# Tuning a minibinder against a grass aldolase

The target is 4-hydroxy-4-methyl-2-oxoglutarate aldolase from Poaceae.

Target sequence: MGSEKFPTPVADLCDANASLILAGELRILEPVFQPYGQCRSFSGRVVTMRVLEHNAGLRALLETPGEGRVLVLDGGGSKRCALIGGTLAEVGRGSGWAGAVVNGCVRDVDDVNGCAIGVRALASNPRKPGKSGATEMHVDVDVGGAVVRDGERRRRRGP

Starting binder: MSERREFNFQNVAEDGVLILRPPIPEDAPEEEIDKWAELSKQFLTPEQLAEALAIIREAKEARR

Predicted complex (target, then binder):
Amino acid sequence: MGSEKFPTPVADLCDANASLILAGELRILEPVFQPYGQCRSFSGRVVTMRVLEHNAGLRALLETPGEGRVLVLDGGGSKRCALIGGTLAEVGRGSGWAGAVVNGCVRDVDDVNGCAIGVRALASNPRKPGKSGATEMHVDVDVGGAVVRDGERRRRRGP
Amino acid sequence: MSERREFNFQNVAEDGVLILRPPIPEDAPEEEIDKWAELSKQFLTPEQLAEALAIIREAKEARR
């Protein structure tokens, strides 16, 4: 009863939508991510964030109401440190985020895996991120071989 | 010309990560929105679909 939301396997979606794949409307990221967290599947409107070896602004973002959204956190593919750990995974869960896809590493793997949120990341790394640096929100990010665009609704402009 | 509204959703399952990015113009006729909604049922939960449709229709009302 409690698991009424059934995720369709990506393979079935690809088989059913070959024309959308050819048109670039449906894209599959390269299979470079490892699963973390308790939610093995998750979905939501995309929020993008780009950093390099720091996580400035990440806590503030995850503290906002998640609204079932998915964070695409582009760390440039660096495996030299983690970007998100157990504390931030719990902040995201508590705020209602569905999960994160991380072009970078996680830390505190046992804590993250005890958290009812979904995380996909390149690998684990015990080293802390820096706490300051340039952070870009809502920008195009290059993750998994695709350009991922923010799903934030644009406000209407004009007279 | 109307600005095209883009809704990006990710579906993450054990066998892959999928990005759906169908473009919908802000002034799309109801028939086009209905076709988009039917296609989107494959990718979105009913709650996600309702949210997306509310966003699209709010934008149309703001244009009137």

Every structure and every effect on binding here is a computed prediction rather than a measurement.

## Trial 1: Glu3

Relative to the starting binder, lysine in place of Glu3 makes the predicted interaction neither stronger nor weaker. Glu3, early in the binder's first strand, only grazes target Arg154, and lysine finds no lasting partner, so there seems to be little to lose. The starting binder remains the working design.

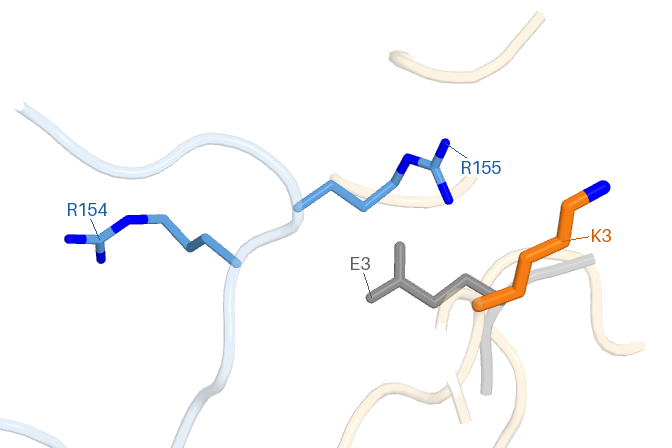
Lysine (new side chain, orange) in place of Glu3 (old, gray), with target Arg154 and Arg155 in blue. Each close-up shows one of several predicted models, with close polar atoms joined by dashes; only those that persist from model to model count as bonds in the text.

## Trial 2: Asp15, Gly16 and Glu51

Where the binder has leucine in place of Asp15, valine in place of Gly16 and aspartate in place of Glu51, predicted affinity falls sharply. Beforehand, loop residue Asp15 brushes target Val10, while Gly16 in the second strand and Glu51 in the second helix have no regular contact. The variant cannot be placed reliably on the target. Valine may disrupt a turn that needs glycine's flexibility, but no substitution is isolated here. All are dropped.

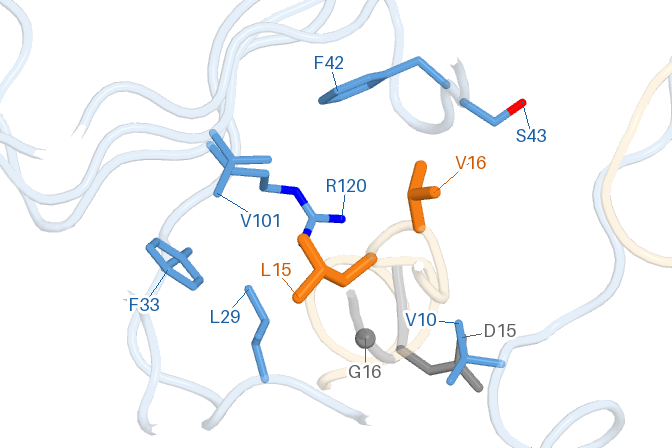
Leucine and valine in place of Asp15 and Gly16, overlaid on the earlier pose near target Val10, Phe33 and Arg120.

## Trial 3: Ile19

The binder with lysine in place of Ile19 is predicted to underperform the working design badly. Ile19, on the second strand, lightly touches target Leu26 and Arg27, and with lysine no dependable binding arrangement emerges. A positive charge probably sits poorly between a hydrophobic residue and an arginine. Ile19 stays.

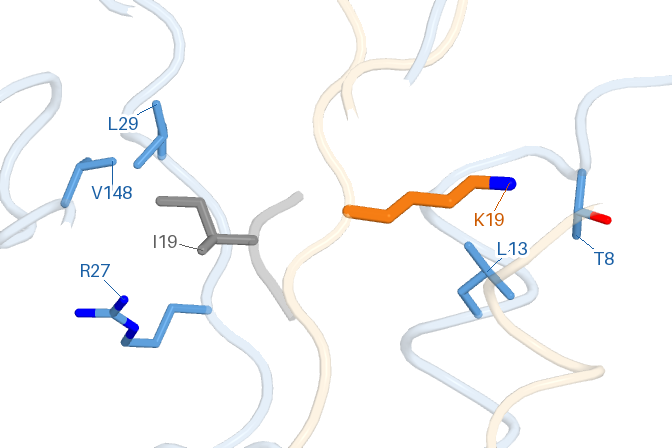
Lysine in place of Ile19, overlaid on the earlier pose near target Leu13, Arg27 and Leu29.

## Trial 4: Gln10

If isoleucine is introduced in place of Gln10, binding is expected to improve. Both residues hold a backbone hydrogen bond from the first strand to target Gly44, but isoleucine also nestles against target Val46, Val70 and Val101. A compact, nonpolar side chain that favors strands plausibly suits these valines better than a polar amide. Binder Ile55 also gains contact with target Arg45. Ile10 joins the working design.

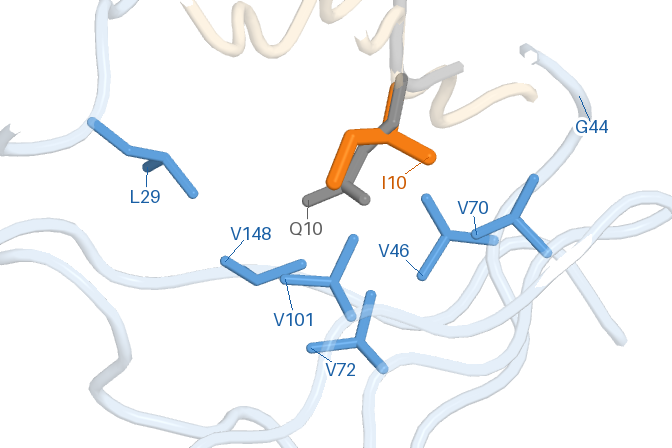
Isoleucine in place of Gln10, with target Gly44, Val46, Val70 and Val101.

## Trial 5: Ile10 and Leu39

Here's my read on valine in place of Ile10 and methionine in place of Leu39: probably no real difference in predicted affinity. Valine keeps the bond to target Gly44 and the packing against Val46 and Val70, though it misses Val101. In the first helix, methionine rests on target Leu20 as leucine does. Both preserve the hydrophobic character, and neither is kept.

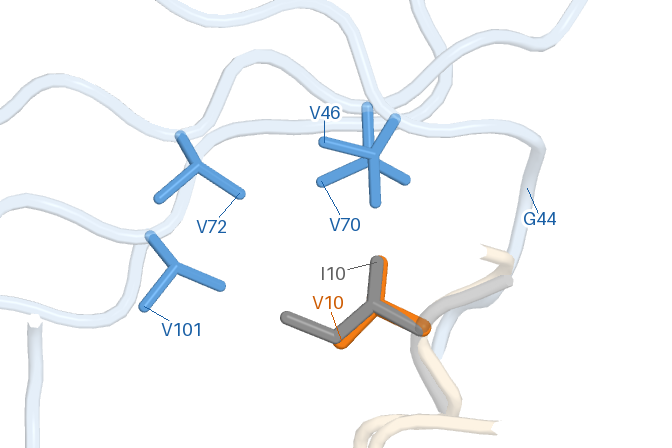
Valine in place of Ile10, with target Val46, Val70 and Val101.

## Trial 6: Phe7, Arg21 and Glu26

Relative to the working design, tyrosine in place of Phe7, leucine in place of Arg21 and aspartate in place of Glu26 make the modelled interaction stronger. On the first strand, Tyr7 keeps phenylalanine's contact with target Arg45 and also reaches Glu152. Loop residue Arg21 has a backbone bond to target Glu25 but puts its charge near target Arg149. Leucine loses both features and merely skims target Glu25 and Leu26. Binder loop position 26 stays off the interface.

Elsewhere, binder Arg5 gains a salt bridge to target Glu152 and binder Leu18 a backbone bond to target Leu29, while Ile10 loses touch with target Val101. Reduced repulsion could help, but the credit cannot be divided. All three carry forward.

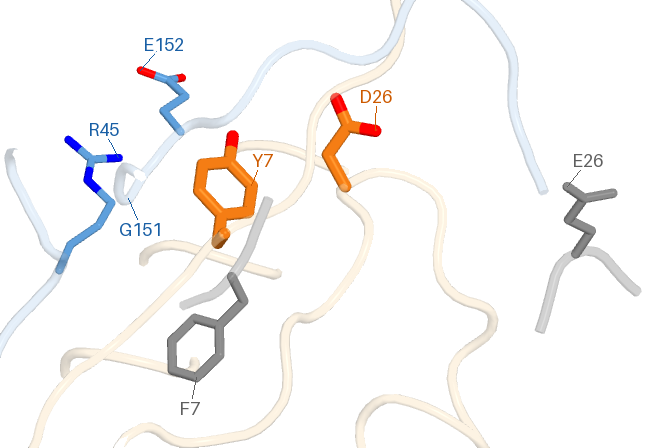
Tyrosine in place of Phe7 and aspartate in place of Glu26, with target Arg45, Gly151 and Glu152.

## Trial 7: Ile10

Where tyrosine stands in place of Ile10, computed affinity drops steeply. The ring keeps isoleucine's contacts and adds target Leu29, Val72 and Val101, yet binder Glu6 loses its salt bridge to target Arg153. My inference is that tyrosine is too bulky or too polar for this patch, however much it touches. Ile10 stays.

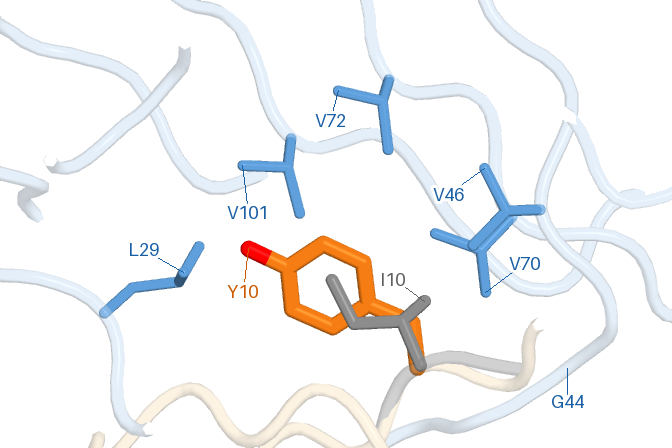
Tyrosine in place of Ile10, with target Leu29, Val46, Val70, Val72 and Val101.

## Trial 8: Asn11 and Pro25

The binder with histidine in place of Asn11 and leucine in place of Pro25 is predicted to outbind the working design. On the first strand, Asn11 simply lies against target Ser43, whereas histidine hydrogen-bonds to it. Loop residue Pro25 has no regular partner, and leucine just reaches target Arg155. New backbone hydrogen bonds also link binder Val12 to target Ser41 and binder Ala13 to target Arg120. Better hydrogen bonding is a reasonable explanation, though either substitution could be responsible. Both are kept.

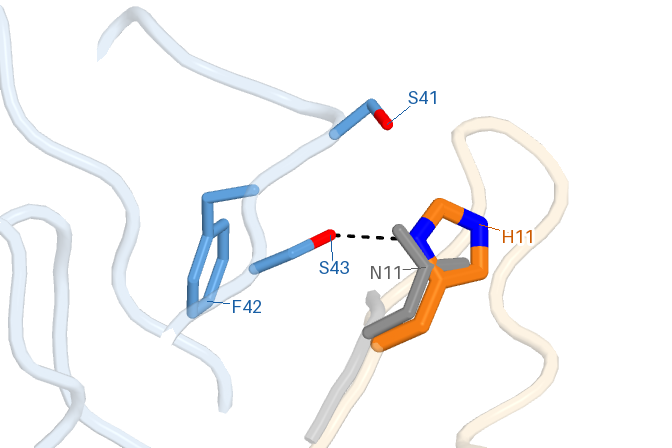
Histidine in place of Asn11, with target Ser41, Phe42 and Ser43.

## Trial 9: Arg5 and Phe9

If glutamate goes in place of Arg5 and asparagine in place of Phe9, binding is expected to weaken greatly. Both sit on the first strand. Arg5 forms a salt bridge with target Glu152, which glutamate cannot do, and Glu5 only grazes target Arg153 and Arg154. Phe9 covers target Gly44 and Arg45, while the smaller asparagine reaches only Gly44. Either loss could matter, and neither substitution is kept.

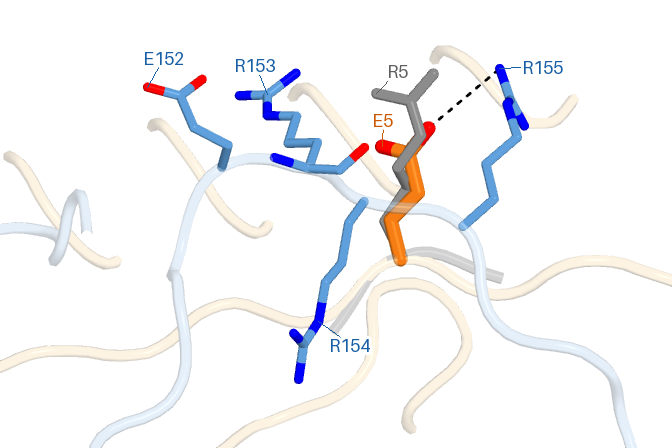
Glutamate in place of Arg5, with target Glu152, Arg153 and Arg154.

## Trial 10: Asp27

My read on glutamate in place of Asp27 is a probable loss in predicted affinity. This loop aspartate pairs with target Arg157, but glutamate holds no steady contact, and binder Arg5 also loses its bridge to target Glu152. The charge is unchanged, so side-chain length appears to matter. Asp27 stays.

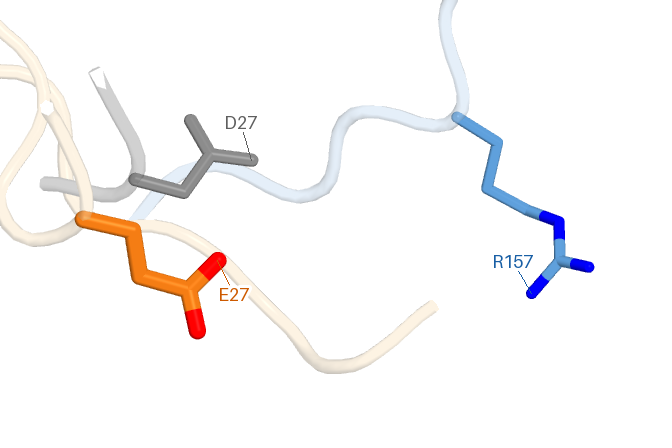
Glutamate in place of Asp27, with target Arg157.

## Trial 11: Val12 and Gln42

Relative to the working design, tryptophan in place of Val12 and glycine in place of Gln42 make the predicted interaction weaker. Tryptophan retains valine's contacts with target Phe42 and Arg120 and adds Phe33, but gives up the backbone bond to Ser41. In the first helix, glycine removes a hydrogen bond to target Asn17 and may loosen the helix itself. The effects cannot be separated, and both are discarded.

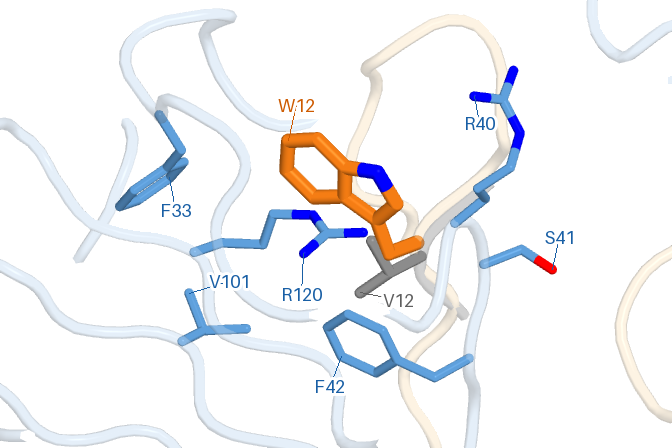
Tryptophan in place of Val12, with target Phe33, Ser41, Phe42 and Arg120.

## Trial 12: Phe9

Where leucine is put in place of Phe9, modelled affinity slips. Leucine still lies against target Gly44 and Arg45, so its own contacts don't explain the result, although binder Arg5 loses packing against target Glu152 and Arg154. A flat ring may cover the surface over a glycine better than leucine or asparagine can. Phe9 stays.

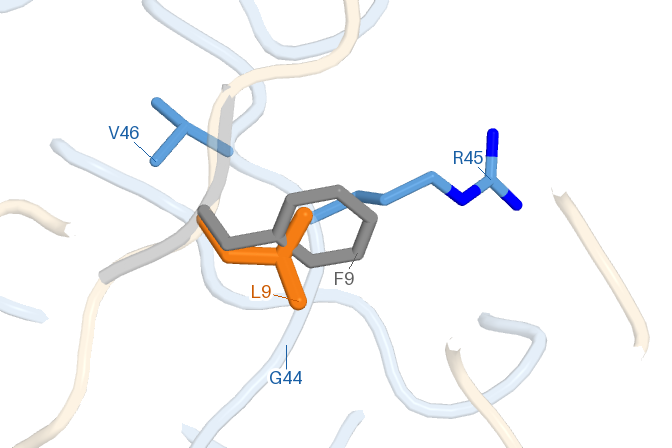
Leucine in place of Phe9, with target Gly44, Arg45 and Val46.

## Trial 13: Ile10

The binder with valine in place of Ile10, this time alone, matches the working design in predicted binding. Both residues bond to target Gly44 and pack against Val46 and Val70, suggesting that either branched side chain fills the space adequately. Ile10 is retained.

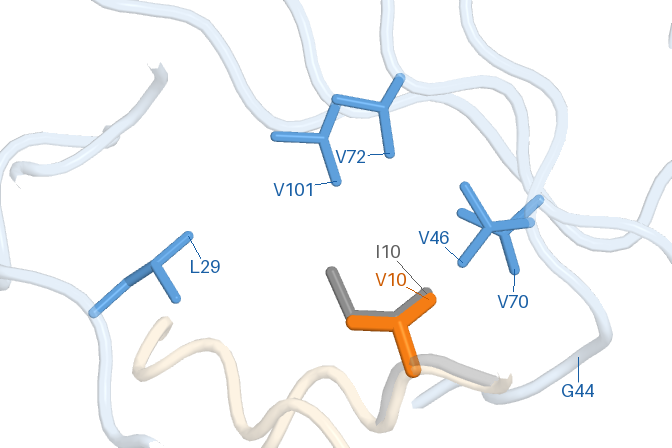
Valine in place of Ile10, with target Gly44, Val46 and Val70.

## Trial 14: Pro22

If aspartate is introduced in place of Pro22, binding is predicted to weaken severely. This loop proline leans on target Glu25, while aspartate makes a backbone bond there and salt bridges to target Arg27 and Arg149. However, binder Arg5 loses its bridge to target Glu152, and binder Glu6 its backbone bond to target Arg153. Proline's rigidity may help keep the first strand seated, outweighing the new charge pairs. Pro22 stays.

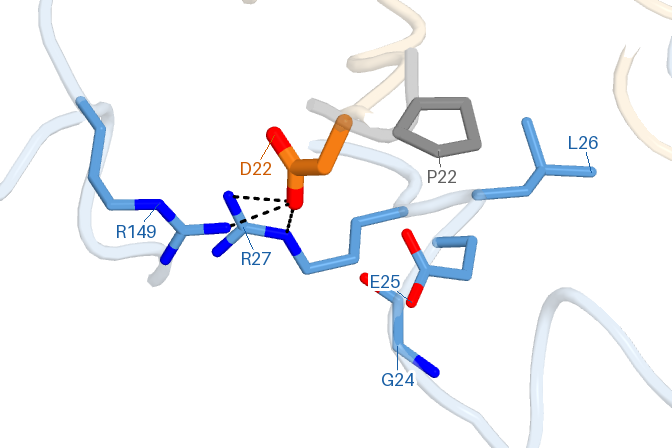
Aspartate in place of Pro22, with target Glu25, Arg27 and Arg149.

## Trial 15: Arg4 and Ile55

Here's my read on glutamate in place of Arg4 and methionine in place of Ile55: probably no real change in computed affinity. On the first strand, glutamate keeps the backbone bond to target Arg155 and the contact with Arg157 while removing a like-charge pairing. In the second helix, methionine settles against target Arg45, which isoleucine only brushes. The contacts don't explain why no gain follows. Neither is adopted.

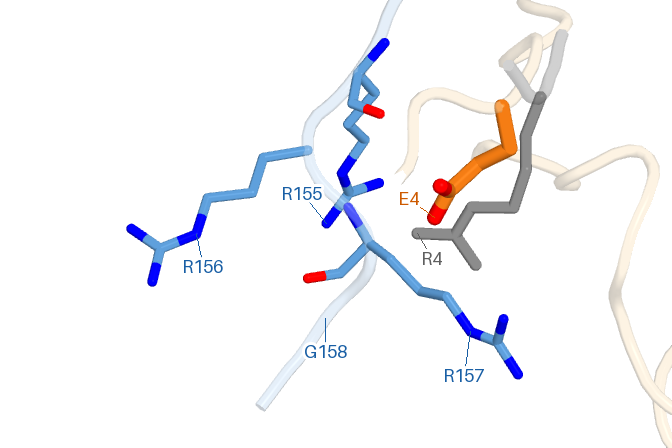
Glutamate in place of Arg4, with target Arg155, Arg156 and Arg157.

## Trial 16: Leu18

Relative to the working design, tyrosine in place of Leu18 makes the modelled interaction weaker. From the second strand, both residues bond to the backbone of target Leu29 and pack against Leu29 and Phe33. Tyrosine trades target Val101 for packing and a hydrogen bond with Arg120, and binder Ile19 loses contact with target Leu26 and Ile28. The larger ring probably shifts the strand. Leu18 stays.

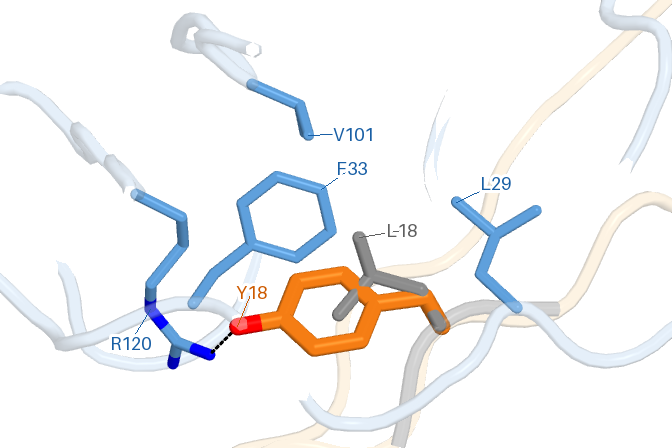
Tyrosine in place of Leu18, with target Leu29, Phe33, Val101 and Arg120.

## The resulting design

The best design comes from trial 8 and is predicted to bind far better than the start. It carries Tyr7, Ile10, His11, Leu21, Leu25 and Asp26.

Final binder: MSERREYNFIHVAEDGVLILLPPILDDAPEEEIDKWAELSKQFLTPEQLAEALAIIREAKEARR

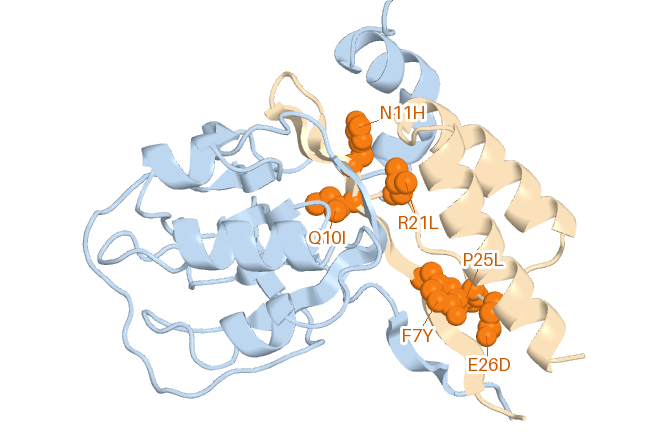
The final complex, with the target pale blue, the binder pale orange and the substituted side chains as orange spheres.

## What this target wants

The predictions favor a binder that pairs backbone to backbone with the target. Its first strand follows target Phe42 to Val46 and Gly151 to Arg155, and its second follows target Arg27 to Leu29.

On those binder strands, they favor an aromatic ring at position 9, isoleucine or valine at 10, and aliphatic side chains at 18 and 19. In the loop, they favor rigid Pro22 and short, acidic Asp27. Binder Arg5, Tyr7, His11, Val12 and Gln42 make useful-looking contacts, but are changed only in combinations. Binder Leu39 and Phe43 add hydrophobic packing against target leucines, and positions 3, 4, 39 and 55 tolerate the substitutions tried.

The predictions argue against tyrosine at binder position 10 or 18, lysine at 19, a smaller side chain at 9, and new salt bridges that come at the expense of strand pairing.